# Editing a minibinder against a glycerol dehydratase reactivase subunit

The target was a glycerol dehydratase reactivase beta/small subunit family protein from *Cetobacterium* sp.

Target sequence: MEKHISIVILKNSEVFFDDNLKNILYGIEEEGIPFVVEDRKEMDSDVLGNEASQISKLDVGIGIGINSITLYHEKLEFGKALFKLTLKEKRERYRALGINSARLIKGVYFKLDGWEVNG

Starting binder sequence: MSIEQRGIDFASEILENSGGDEIARRLYSKVVYAALRYAALRDDGDEDAEESLEVLIEAVDEFAEKYGQPAIAEQFREIVRNQ

Predicted structure:
Amino acid sequence: MEKHISIVILKNSEVFFDDNLKNILYGIEEEGIPFVVEDRKEMDSDVLGNEASQISKLDVGIGIGINSITLYHEKLEFGKALFKLTLKEKRERYRALGINSARLIKGVYFKLDGWEVNG
Amino acid sequence: MSIEQRGIDFASEILENSGGDEIARRLYSKVVYAALRYAALRDDGDEDAEESLEVLIEAVDEFAEKYGQPAIAEQFREIVRNQ
């Protein structure tokens, strides 16, 4: 499979971007890195995020599952997401996840306000 | 578990113990980036992989020293030595 030159977001097809969840995308846009979103039947955010990072030519993937959201770099082991959020977070935490996905590419310090670092 | 993942895990522990202030977040970021760079160079067979591993070790050492946690740095160095 040919990798996208972008951050790849793989999302379970039953999960929809509401006003809060869209803040992931706003965070990526704020940092100026391209992204793509693709739907999957898969429910587990670690499976989705790990696969997304493998597809991405920028080696960064976000998995949006039915219970959680993960950020992966291609070199991270399955089950060891760099960051992991629930679906009941404040919009600022979703925005920070998007920001950090882009910062992972840029090599700048992460925005870590208000979330757990080791998921 | 890979060396780079252990490095990130130790940095996460130091970060949690630090209370997550701005300096700690910056040092955590440095460890993550050093870990990922090492993994990439190692996987590519790049001759710079050994130097990049030293950079990762130094990043963990710096973070651990700043927050008074030398045992974590020693544990990481031991893992690297035994690989």

All structures and binding outcomes were predicted by computation, and none was measured.

## 1. Mutant Q5T/A39L

The edits Q5T in helix 1 and A39L in helix 2 were predicted to be severely damaging. In the starting design, the binder's Gln5 lay against target Glu77 and Lys80, and its Ala39 against target Lys75. Threonine shortens the first side chain and leucine enlarges the second, but the mutant could not be placed reliably, so neither edit could be singled out. The starting design remained the baseline.

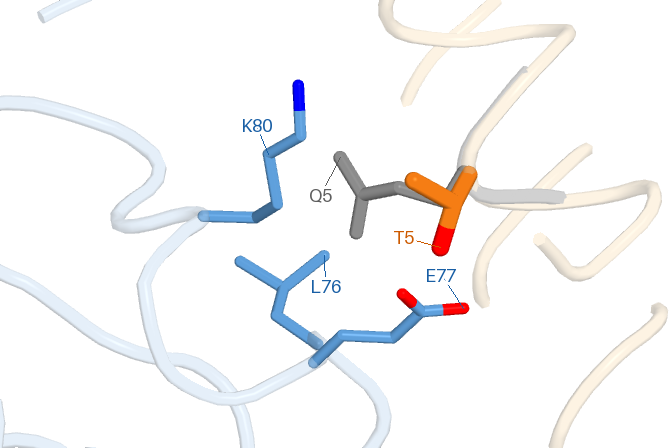
Q5T laid onto the baseline pose, with the old side chain gray, the new one orange and target Leu76, Glu77 and Lys80 blue. In every panel, a dashed line is a polar contact in that particular model; some don't hold up in repeat predictions, and the text doesn't count them.

## 2. Mutant S29I/L36F

Combining S29I and L36F in helix 2 gave a mutant that ranked far lower. The binder's Ser29 had touched target Tyr109 and Phe110, hydrogen-bonding to the latter's backbone, while Leu36 had rested on target His73. Losing the hydroxyl or adding bulk may have spoiled the fit, though no dependable pose emerged to show this.

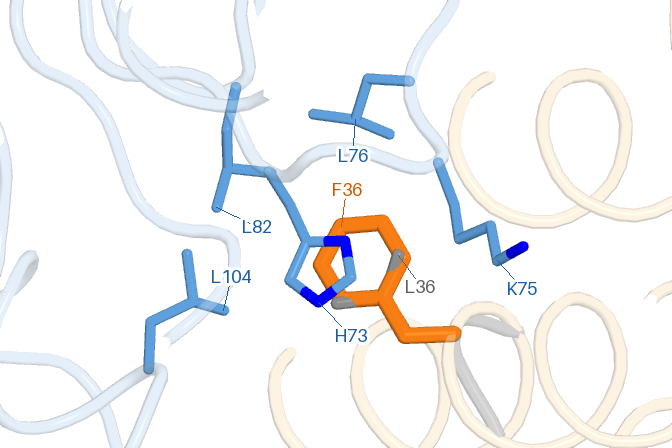
L36F laid onto the baseline pose, beside target His73, Lys75, Leu76, Leu82 and Leu104.

## 3. Mutant A40N/D43E

With A40N and D43E in helix 2, the binder underperformed in silico. Asn40 settled against target Lys75, which alanine had only grazed. The longer Glu43 kept aspartate's salt bridge to that lysine and also leaned on it. These added contacts did not explain the decline.

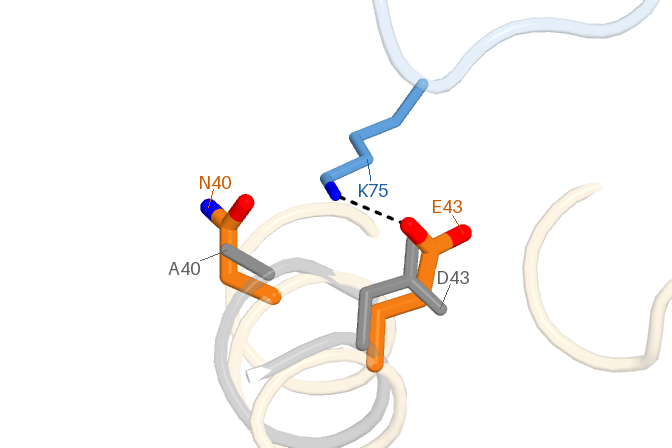
D43E and A40N beside target Lys75.

## 4. Mutant E4K/D9M

The helix 1 pair E4K and D9M was predicted to weaken binding greatly. The binder's Glu4 had made no lasting contact, whereas Asp9 had formed a salt bridge with target Lys80, which neutral methionine cannot do. That loss, or repulsion between the new lysine and target lysines, may have been responsible, but the mutant's placement was uncertain.

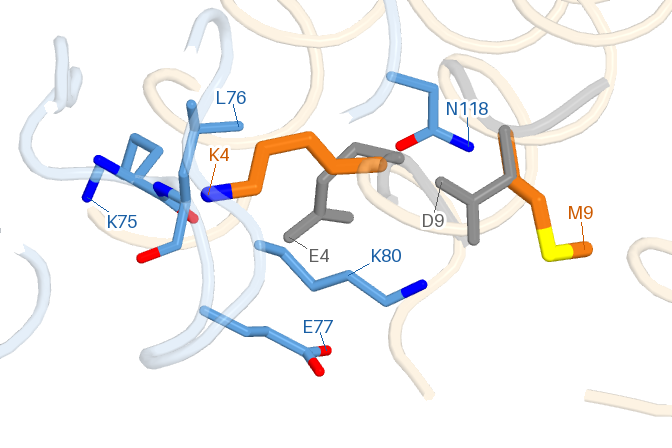
D9M and E4K laid onto the baseline pose, with target Lys75, Leu76, Glu77, Lys80 and Asn118.

## 5. Mutant R25E/R26E

Two charge reversals in helix 2, R25E and R26E, were predicted to be advantageous. The binder's Arg25 had touched target Leu112 and formed a salt bridge with Asp113. Glu25 gave up the bridge but stayed against Leu112 and hydrogen-bonded to its backbone, while Glu26 lost most of arginine's contact with target Tyr109. Elsewhere, binder Met1 met target Lys80, and binder Leu15 met Leu112.

A carboxylate can accept a hydrogen bond from a backbone amide, which may explain the gain, although neither edit was tested alone. Both entered the baseline.

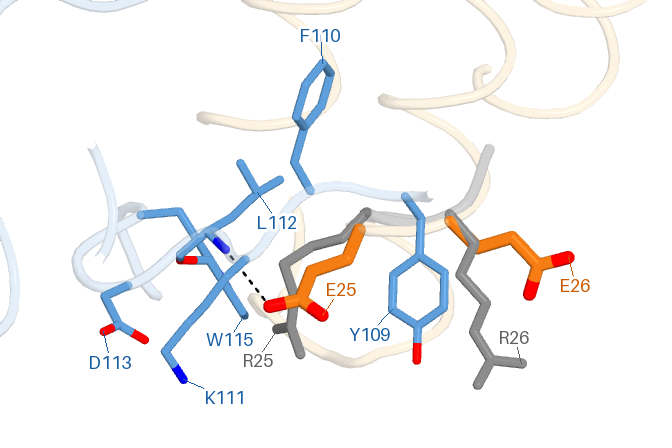
R25E and R26E with target Tyr109, Phe110, Lys111, Leu112, Asp113 and Trp115.

## 6. Mutant M1Y/G20M

The loop edits M1Y and G20M left the ranking essentially unchanged. The binder's Tyr1 kept methionine's contact with target Lys80 and added Glu77, which binder Gln5 ceased to touch. Met20 only brushed target Leu112, Trp115 and Val117, where glycine had no stable partner. The extra bulk apparently offered little, and neither edit was kept.

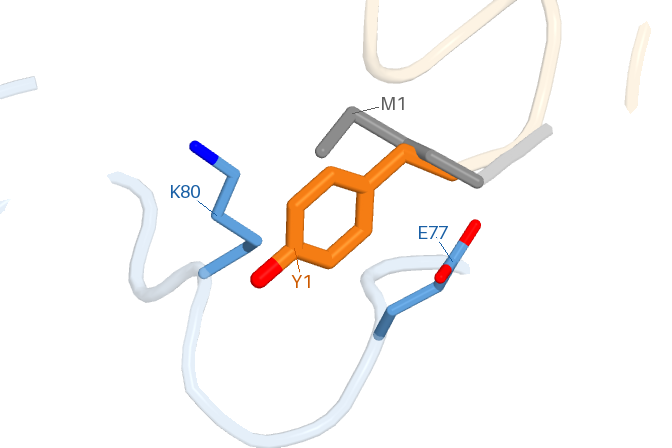
M1Y beside target Glu77 and Lys80.

## 7. Mutant E16Q

E16Q in helix 1 was predicted to be tolerated, without benefit. The side chain traded a glancing contact with target Asn118 for one with Val117, which the binder's Leu15 and Tyr28 now also reached. Charge seemed unimportant at this peripheral position, and the baseline stood.

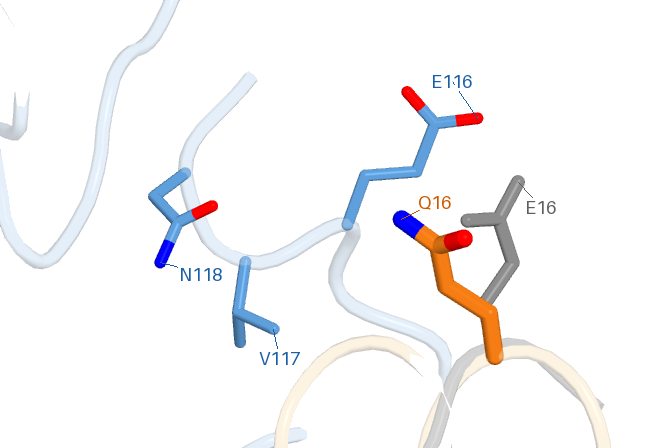
E16Q with target Glu116, Val117 and Asn118.

## 8. Mutant E26R/A39T

The mutant carrying E26R and A39T in helix 2 was expected to be a weaker binder. Restored Arg26 lay against target Tyr109 again, Thr39 touched target Lys75 as alanine had, and binder Glu25 gained contact with target Lys111. Nothing in these contacts explained the loss. The returning positive charge or threonine's branched side chain, which suits helices less well than alanine's, could have contributed.

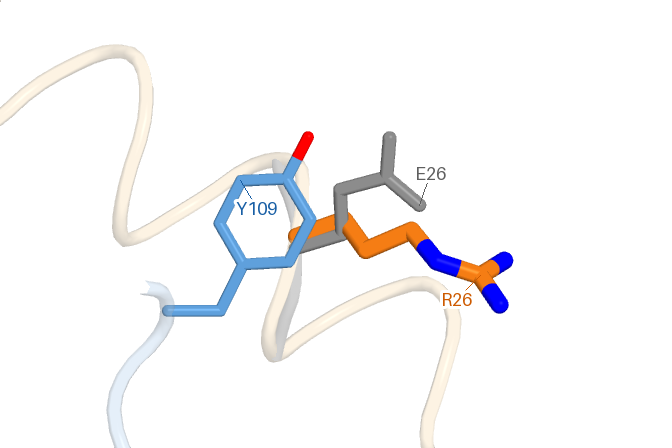
E26R beside target Tyr109.

## 9. Mutant Q5G/E25L

Q5G in helix 1 and E25L in helix 2 together ranked lower. Glycine removed the binder's Gln5 contacts with target Glu77 and Lys80. Leu25 spread over target Phe110, Lys111 and Leu112 but lacked glutamate's hydrogen bond to the Leu112 backbone, and binder Leu15 lost its contact with Leu112. Broader packing apparently could not offset these losses, and glycine may also have loosened its helix.

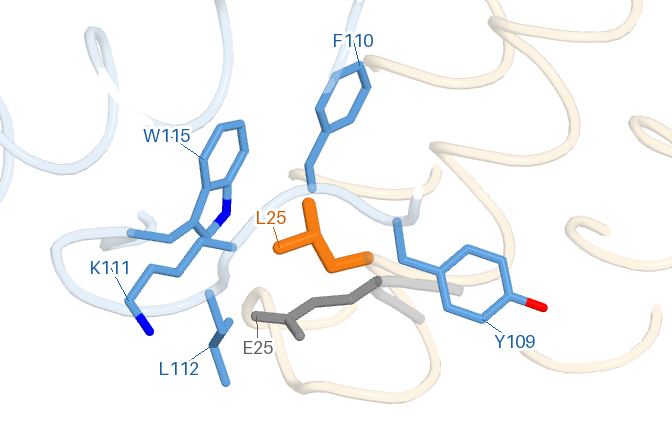
E25L with target Tyr109, Phe110, Lys111, Leu112 and Trp115.

## 10. Mutant S2T

S2T, in the N-terminal loop, was predicted to be neutral. Threonine retains a hydroxyl, and like serine it hydrogen-bonded to target Glu77 through both backbone and side chain. The binder's Met1 also came to touch Glu77, but the edit was not carried forward.

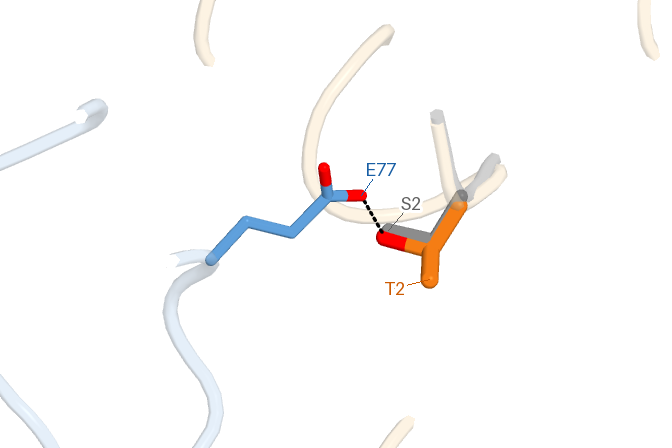
S2T beside target Glu77.

## 11. Mutant Y33W

Y33W in helix 2 was predicted to weaken binding. The binder's Tyr33 had hydrogen-bonded to the backbones of target Arg103 and Val108 while nestling among Leu104, Gly107, Val108 and Phe110. Tryptophan kept only the Gly107 contact, probably because its larger ring system fitted poorly and lacked the hydroxyl. New contacts from binder Leu15 to target Val117 and from binder Leu36 to target Leu104 did not compensate.

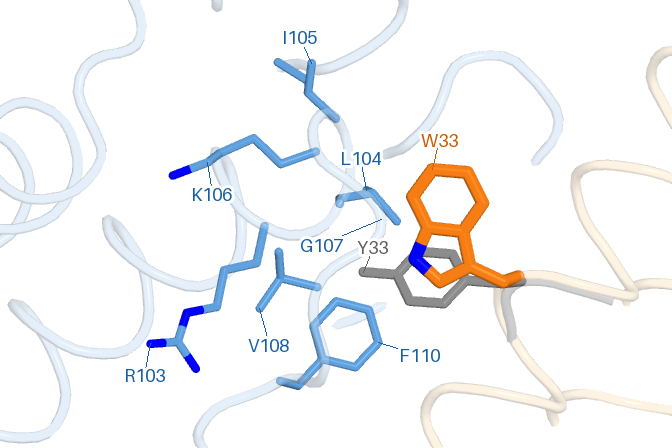
Y33W with target Arg103 through Val108, and Phe110.

## 12. Mutant S29Y/Y33A

The helix 2 edits S29Y and Y33A underperformed by a wide margin in silico. The binder shifted, and Tyr29 lay against target Leu71, Phe83 and Asn100 instead of serine's partners, Tyr109 and Phe110. Ala33 touched only target Gly107, and both positions lost their hydrogen bonds to the target backbone.

In the new pose, binder Ile8 met target Leu76, and binder Glu25 met target Phe83 and formed a salt bridge with Arg93. The binder's Met1 and Ser2, however, lost their hold on target Lys80 and Glu77. Exchanging the small and large side chains had probably upset the fit of helix 2.

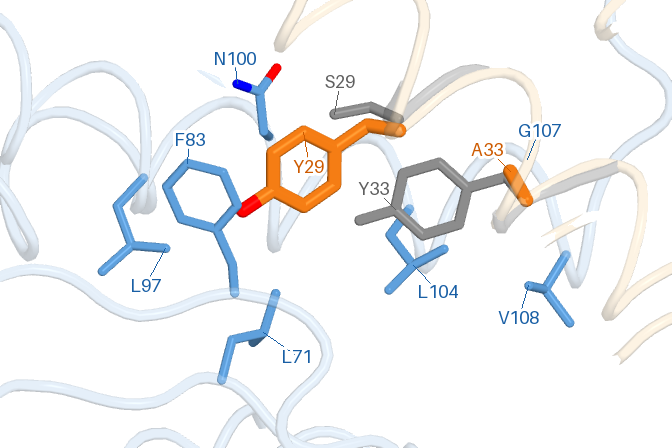
Y33A and S29Y, with the old binder laid onto the new pose, among target Leu71, Phe83, Leu97, Asn100, Leu104, Gly107 and Val108.

## 13. Mutant E4H

E4H in helix 1 was predicted to strengthen binding. Whereas the binder's Glu4 had no consistent partner, His4 hydrogen-bonded to the backbone of target Lys75. An imidazole ring can either donate or accept such a bond, and this new link was the likeliest source of the gain. The edit joined R25E and R26E in the baseline.

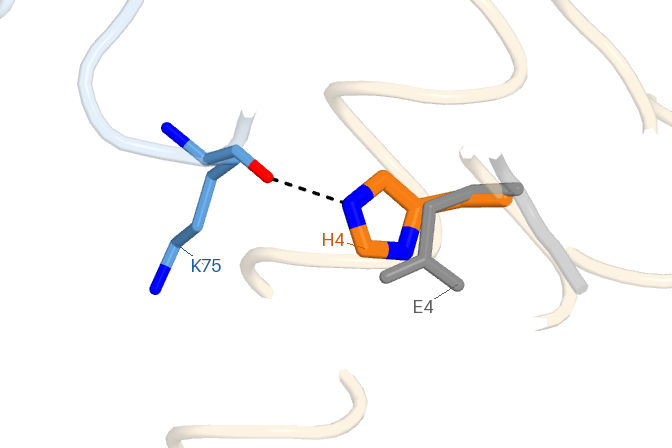
E4H beside target Lys75.

## 14. Mutant S2T/Y33H

Pairing S2T in the N-terminal loop with Y33H in helix 2 was predicted to be tolerated, with no clear gain. The binder's Thr2 preserved the bonds to target Glu77. His33 lost the bond to target Arg103 and the packing against Val108, but still bonded to the Val108 backbone and touched Leu104, Gly107 and Phe110. Binder Met1, Leu36 and Asp43 added contacts with target Glu77, Leu104 and Lys75, respectively. A compact polar ring seemed to cover much of tyrosine's role, though the baseline stayed unchanged.

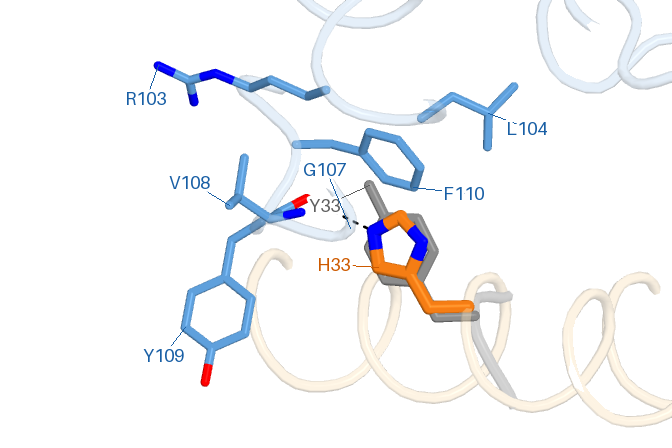
Y33H with target Arg103, Leu104, Gly107, Val108, Tyr109 and Phe110.

## 15. Mutant Y28F

Y28F in helix 2 ranked about level with the baseline. Phenylalanine sat against target Phe83 and Phe110 just as tyrosine had, suggesting that the ring did the work and the hydroxyl was dispensable. The binder kept Tyr28.

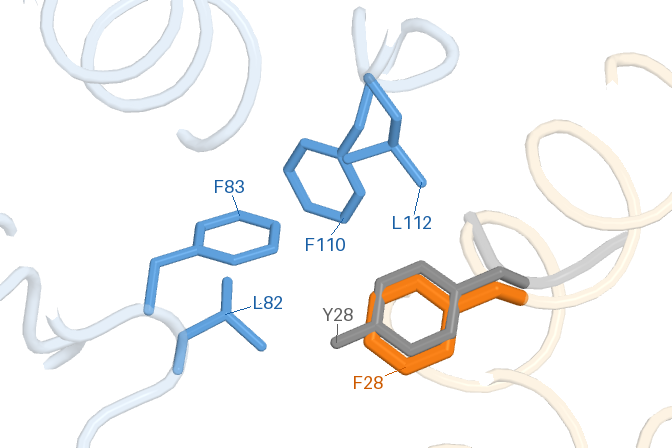
Y28F with target Leu82, Phe83, Phe110 and Leu112.

## 16. Mutant S12K

S12K in helix 1 made little difference to predicted binding. The baseline's Ser12 had no persistent contact, while the longer lysine hydrogen-bonded to the backbones of target Ala81 and Leu82. Binder Tyr28 lost contact with target Phe83, however, perhaps cancelling any benefit. The edit was not kept.

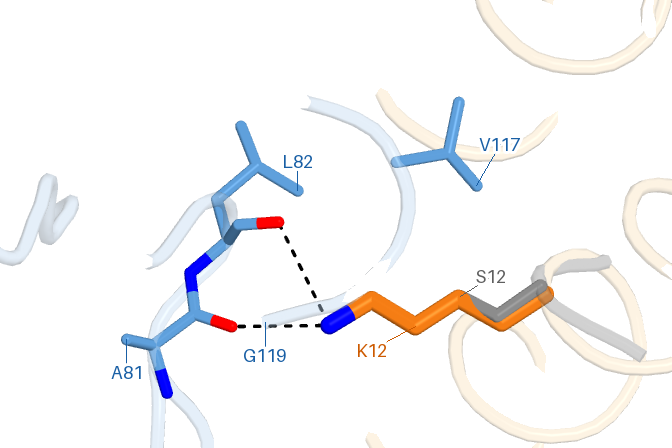
S12K with target Ala81, Leu82, Val117 and Gly119.

## The final design and what the target favored

The best design was mutant 13, which carried E4H, R25E and R26E and ranked far higher than the start.

Final binder sequence: MSIHQRGIDFASEILENSGGDEIAEELYSKVVYAALRYAALRDDGDEDAEESLEVLIEAVDEFAEKYGQPAIAEQFREIVRNQ

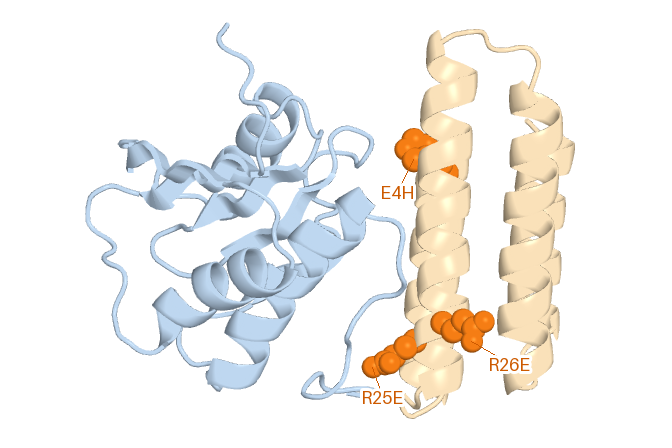
The final complex, with the target pale blue, the binder pale orange and the side chains changed by E4H, R25E and R26E as orange spheres.

The predictions favored a helix 2 that combined nonpolar packing with hydrogen bonds to the target backbone. An aromatic ring at binder position 28 and valine at 32 covered target Leu82, Phe83 and Phe110. Small, polar Ser29 bonded to the target's Phe110 backbone, and tyrosine or histidine at 33 to that of Val108. Farther along, binder Leu36 met target His73, while small Ala39 and acidic Asp43 met target Lys75.

Glutamates were preferred to arginines at binder positions 25 and 26, taken as a pair. In the final model, Glu25 bonded to the backbones of target Leu112 and Asp113 despite the latter's nearby negative charge. Near the binder's N-terminus, the favored residues were polar: serine or threonine at 2 and glutamine at 5 for target Glu77, histidine at 4 for the Lys75 backbone, and aspartate at 9 for Lys80.

The predictions argued against tryptophan at binder position 33. They also disfavored enlarging residues 29, 36, 39, 40 and 43, shortening Gln5 or removing Asp9, though this evidence came only from paired edits. Extra contact alone was a poor guide. Both improvements added a hydrogen bond to the target backbone, but even such bonds brought no predicted gain at position 12, where packing was lost elsewhere.